The target is the transcriptional regulators-like protein from Ramlibacter, possibly a single domain of it.

Target sequence: MAKVPSKALQVLAANLERLIAEHKELNSQPKLAAAAKIDQKTVYRIVTKQNEPSTDKLEKLAKALGVQTWQLLVPGLKPGALPELAVKETSEV

Starting minibinder: MYYLTEEEFTPVIARALLEEFQREFVRLVNAGDVEGLRRRRREAYAVIRLSRRGIRRRRREGLSSREYRRLYRRARRQYRRYRRALRRF

Nothing here was measured experimentally; structures and binding effects alike are computational predictions.

## Candidate 1: positions 1 and 3

M1S with Y3L was a predicted gain for binding over the starting design. Both mutations lay in the binder's N-terminal loop. S1 stayed against target E84, while L3 traded the tyrosine's contact with E84 for target L85, A86 and V87, a nonpolar stretch that plausibly suited leucine. Binder Y45 lost touch with target E89. Both mutations were carried forward in the incumbent, the best design so far.

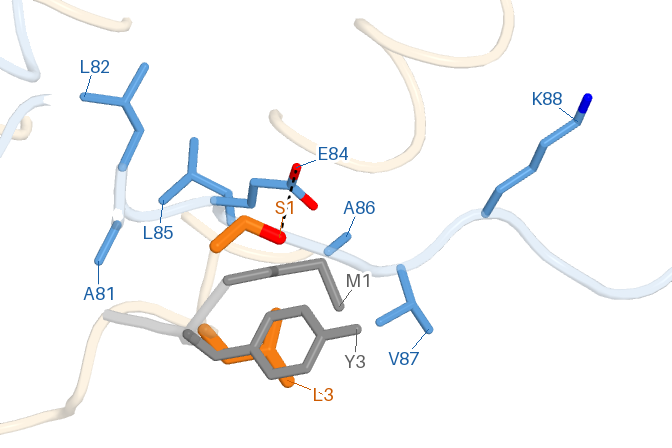
Y3L and M1S near target E84, L85, A86 and V87, with old side chains gray, new ones orange and target residues blue. Each close-up shows one of several predicted models, with close polar atoms joined by dashes; a bond that most other predictions lack is treated as absent in the text.

## Candidate 2: positions 23 and 43

For the binder carrying R23K and E43N, predicted association was strongly disfavored relative to the incumbent. In helix 1, K23 kept the salt bridge to target E59 but lost the arginine's packing there. In helix 2, N43 lay against target L85, as the glutamate had. The binder's pose shifted, although these small local changes did not explain so large a loss.

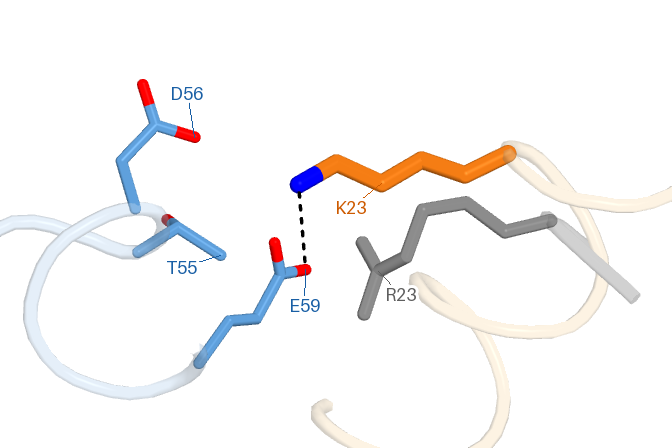
R23K beside target T55, D56 and E59.

## Candidate 3: positions 12 and 23

Once V12D and R23K were made, the binder was predicted to grip the target more tightly than the incumbent did. D12, in helix 1, kept the valine's contact with target A8, and K23 again formed the salt bridge to target E59. No new contact accounted for the gain. Since lysine was tolerated here, suspicion for the previous loss fell on E43N or that particular pairing. This candidate became the incumbent.

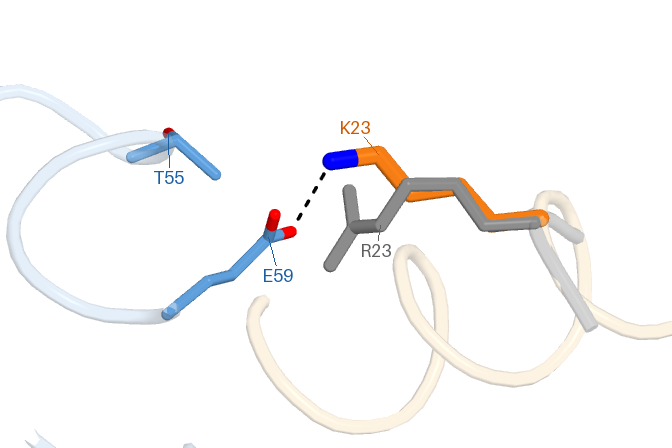
R23K near target T55 and E59.

## Candidate 4: positions 2 and 13

With Y2F and I13L on the binder, computed affinity fell far below the incumbent's. Y2 had rested against target A81, L82 and P83, with backbone hydrogen bonds to L82 and E84. I13, in helix 1, had met the hydrophobic patch of target W70, L73 and V74. Conservative as both mutations were, the model could no longer place the binder reliably, leaving the cause unresolved.

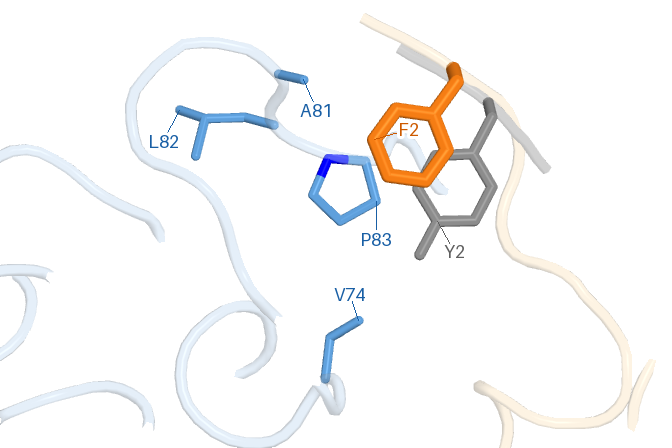
Y2F with target V74, A81, L82 and P83.

## Candidate 5: positions 17 and 43

With L17Y and E43M, predicted binding weakened sharply. Binder L17 had contacted target W70 and L85 from helix 1, and E43 had reached L85 from helix 2. No dependable complex emerged. Tyrosine may have been too bulky for the leucine's place, but the methionine could equally have contributed.

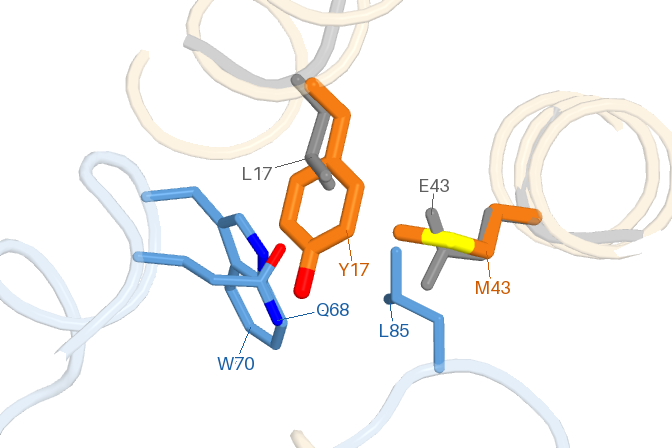
L17Y and E43M, laid onto the earlier design's pose, near target Q68, W70 and L85.

## Candidate 6: positions 20 and 40

E20R with R40M was computed to be roughly neutral for binding. In helix 1, E20 had hydrogen-bonded to the backbone of target T69 and W70; R20 bonded to target Q68 instead. In helix 2, M40 gave up the arginine's marginal contact with Q68, and binder S1 also lost a hydrogen bond to target E84. The glutamate's bonds thus appeared replaceable. The incumbent stayed.

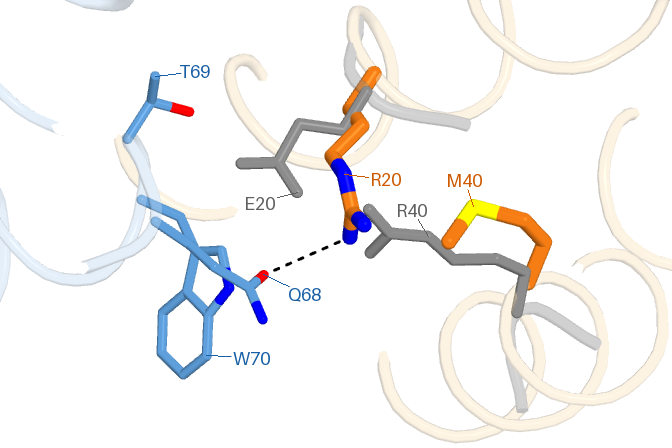
E20R and R40M near target Q68, T69 and W70.

## Candidate 7: positions 2 and 23

For the binder carrying Y2L and K23R, modelled association was less favorable than the incumbent's. L2 kept the backbone bond to target E84 but lost the one to L82, along with the ring's packing against A81, L82 and P83. Binder L4 also left target P83. R23 regained its packing against target E59, and binder R41 formed a salt bridge with target E92. The loosened N-terminal loop was a plausible cause, though reversing R23K may also have mattered.

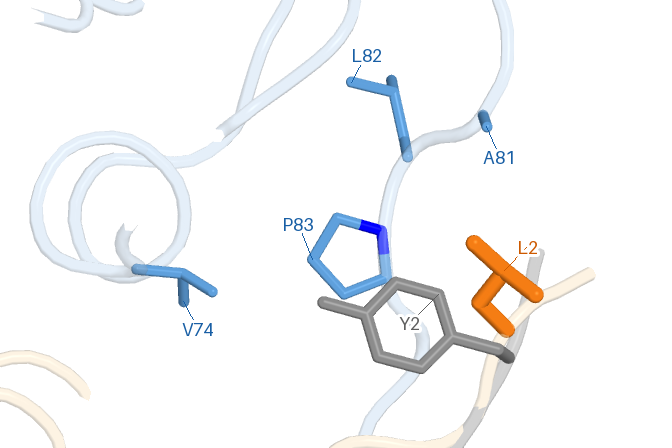
Y2L with target V74, A81, L82 and P83.

## Candidate 8: positions 2 and 42

Once Y2F and R42Y were made, the predicted grip was looser than the incumbent's. F2 preserved the ring contacts with target A81, L82 and P83, yet the backbone bond to L82 disappeared, as did binder L4's contact with P83. In helix 2, R42 had only grazed target A86 through K88; Y42 lay against K88 and hydrogen-bonded to the E89 backbone. The tyrosine hydroxyl at position 2 may have helped seat the loop, though no contact showed this directly.

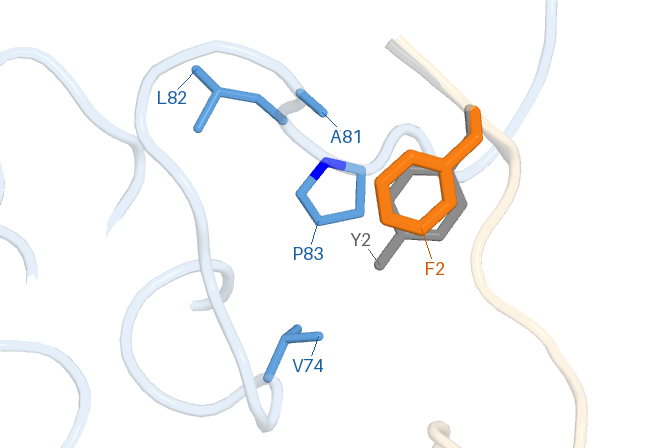
Y2F beside target V74, A81, L82 and P83.

## Candidate 9: positions 13 and 20

I13T and E20V lowered computed affinity relative to the incumbent. T13 still reached target L73 and V74 but no longer W70, as might be expected of a smaller, more polar side chain. V20 lost the glutamate's hydrogen bonds and only brushed target T69. Binder E8 gained contact with target V74, while S1 stopped packing against target E84. Either mutation could have caused the decline.

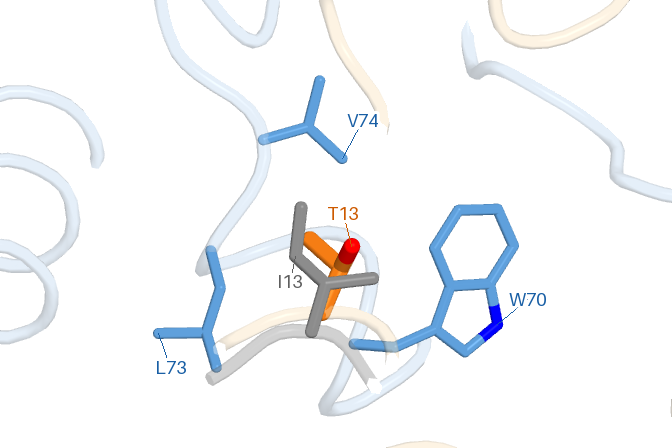
I13T facing target W70, L73 and V74.

## Candidate 10: positions 4 and 42

With L4R and R42K, predicted binding weakened severely. L4, in the binder's N-terminal loop, had nestled against target W70, V74 and P83 while its backbone bonded to E84. The candidate had no trustworthy bound arrangement. A charge in that hydrophobic site seemed a likelier cause than exchanging one basic residue for another at peripheral position 42.

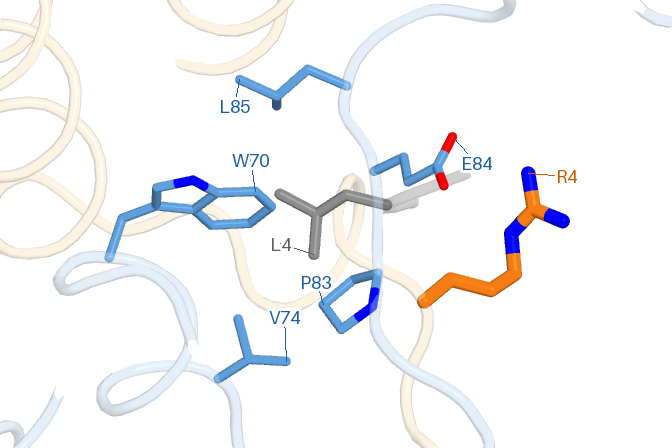
L4R, laid onto the earlier design's pose, among target W70, V74, P83, E84 and L85.

## Candidate 11: positions 2 and 13

Y2E with I13F was a large predicted loss for binding. Glutamate replaced a ring that had covered nonpolar target A81, L82 and P83, and phenylalanine brought extra bulk to the site facing target W70, L73 and V74. Either could have disrupted the fit, but the binder's placement was too uncertain to show how.

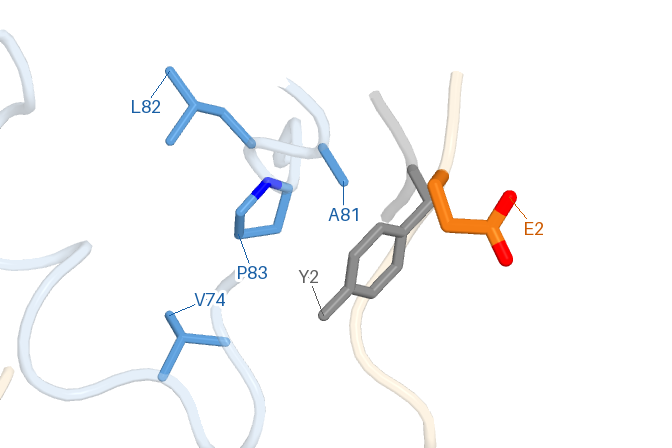
Y2E with target V74, A81, L82 and P83.

## Candidate 12: positions 1 and 2

For the binder carrying S1Y and Y2W, computed association was far less favorable than the incumbent's. Y1 still touched target E84 but lacked the serine's hydrogen bond. W2 retained the tyrosine's packing and backbone bonds. Binder L4 lost target P83, while L3 picked up target E84 and Y45 picked up E89. Adjacent bulky rings may have strained the loop, but the contacts did not explain the size of the loss.

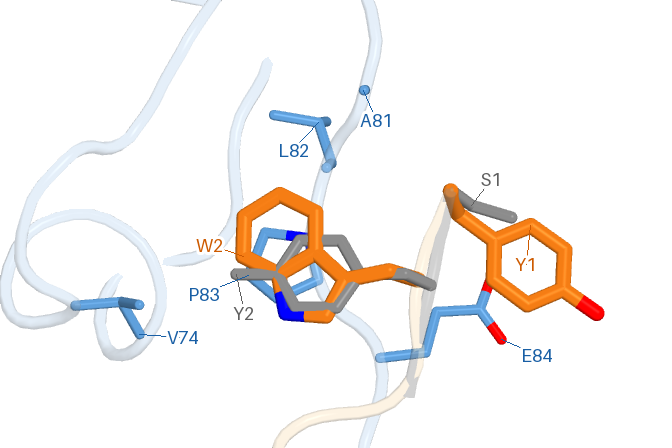
Y2W and S1Y near target A81, L82, P83 and E84.

## Candidate 13: positions 39 and 49

Once R39G and R49Y were made, the binder was expected to grip about as tightly as the incumbent. In helix 2, G39 shed a faint contact with target Q68, and Y49 settled against target V87, where the arginine had skimmed L85. Binder Y45 also reached V87, L3 touched target E84, and R41 formed a salt bridge with target E89. These additions, mostly along the target's tail, brought no net benefit and were not kept.

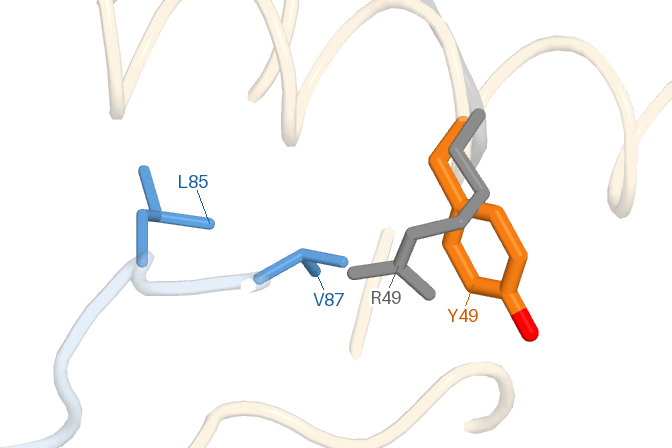
R49Y near target L85 and V87.

## Candidate 14: positions 16 and 42

With A16S and R42Y on the binder, computed affinity roughly matched the incumbent's. S16, in helix 1, touched target W70 as the similarly small alanine had, and Y42 now rested against target E89. The tolerance of R42Y here pointed toward Y2F as the liability in candidate 8. Neither mutation was retained.

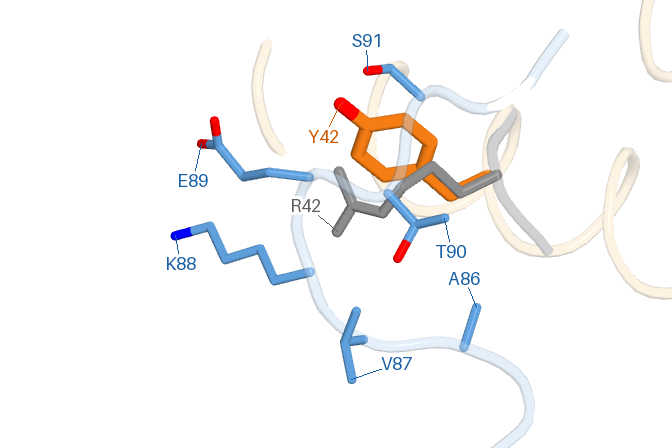
R42Y along target A86 through S91.

## Candidate 15: positions 2 and 40

With Y2G and R40Y, predicted binding weakened greatly, and the model found no convincing way to dock the binder. Glycine removed the side chain that had covered target A81, L82 and P83, and probably made the loop more flexible. That seemed the likelier cause, since R40 had scarcely reached target Q68, although the new tyrosine was not tested alone.

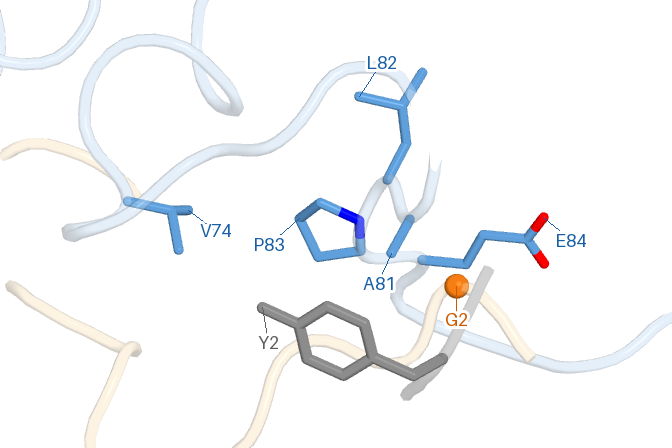
Y2G, laid onto the earlier design's pose, near target A81, L82, P83 and E84.

## Candidate 16: positions 17 and 23

L17V with K23I was about neutral for predicted binding. The smaller V17 maintained hydrophobic contact with target W70 and L85. I23 could not form the salt bridge and hardly met target E59, and binder S1 lost its hold on target E84. Neither interaction therefore appeared essential. The incumbent was unchanged.

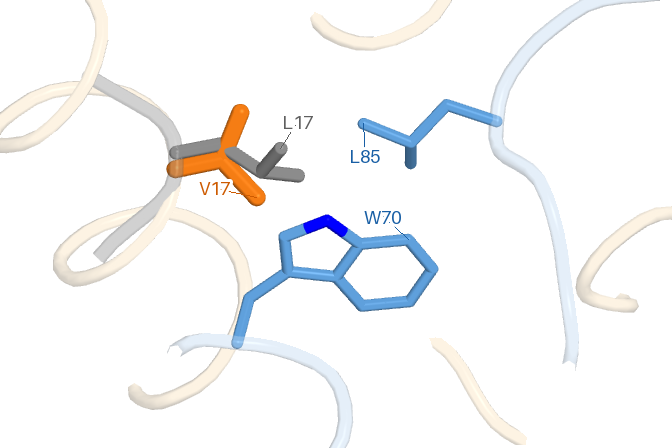
L17V beside target W70 and L85.

## Candidate 17: positions 16 and 20

For the binder carrying A16L and E20I, predicted association was favored over the incumbent. A16 had touched only target W70, whereas L16 reached T55, L58, T69, W70 and L73, apparently filling a largely hydrophobic pocket. I20 exchanged the glutamate's hydrogen bonds for packing against target T69. Binder E8 met target V74 and R39 hydrogen-bonded to target Q68, though E24 came close to the like-charged target E59. Better nonpolar burial was the likely explanation, but neither mutation was isolated. Both were kept.

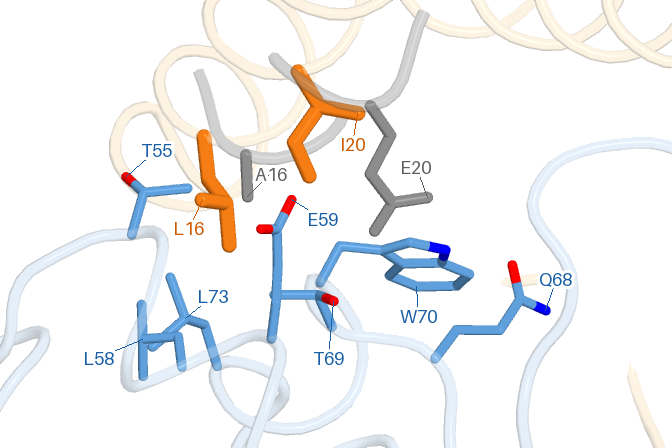
A16L and E20I near target T55, L58, T69, W70 and L73.

## The resulting design

Candidate 17 was the best overall, combining M1S, Y3L, V12D, A16L, E20I and R23K. Its predicted binding was far better than the starting design's, and its interface was modelled with confidence.

Final sequence: SYLLTEEEFTPDIARLLLEIFQKEFVRLVNAGDVEGLRRRRREAYAVIRLSRRGIRRRRREGLSSREYRRLYRRARRQYRRYRRALRRF

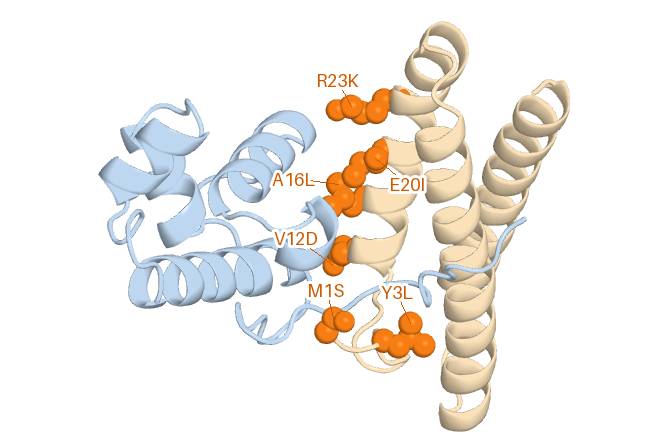
The final complex, with the target pale blue, the binder pale orange and side chains that differ from the start as orange spheres.

## What the target wants

The predictions favored aliphatic side chains around target W70, L73 and V74, supplied by binder L4, I13, L16 and L17. Leucine at 16, paired with isoleucine at 20, extended this surface toward target T55, L58 and T69. Position 17 tolerated valine. Candidates with arginine at 4, tyrosine at 17, or leucine, threonine or phenylalanine at 13 all fared worse, though each carried a second mutation.

They also favored an N-terminal binder loop running along target A81 through A86, with backbone bonds to L82 and E84. Every candidate that replaced Y2 lost ground, even with another aromatic, and the favored loop had serine at 1 and leucine at 3.

Charged contacts appeared more negotiable. In the final model, binder K23 bridged to target D56 and E59, but an earlier candidate had done without a charge there at no evident cost. Extra contacts from helix 2 to the target's tail brought no predicted gain, and both candidates that replaced binder E43, beside target L85, fared much worse. The predictions favored preserving Y2, L4, I13 and E43, filling the pocket beside target W70, and avoiding charge or large rings at binder positions 4, 13 and 17.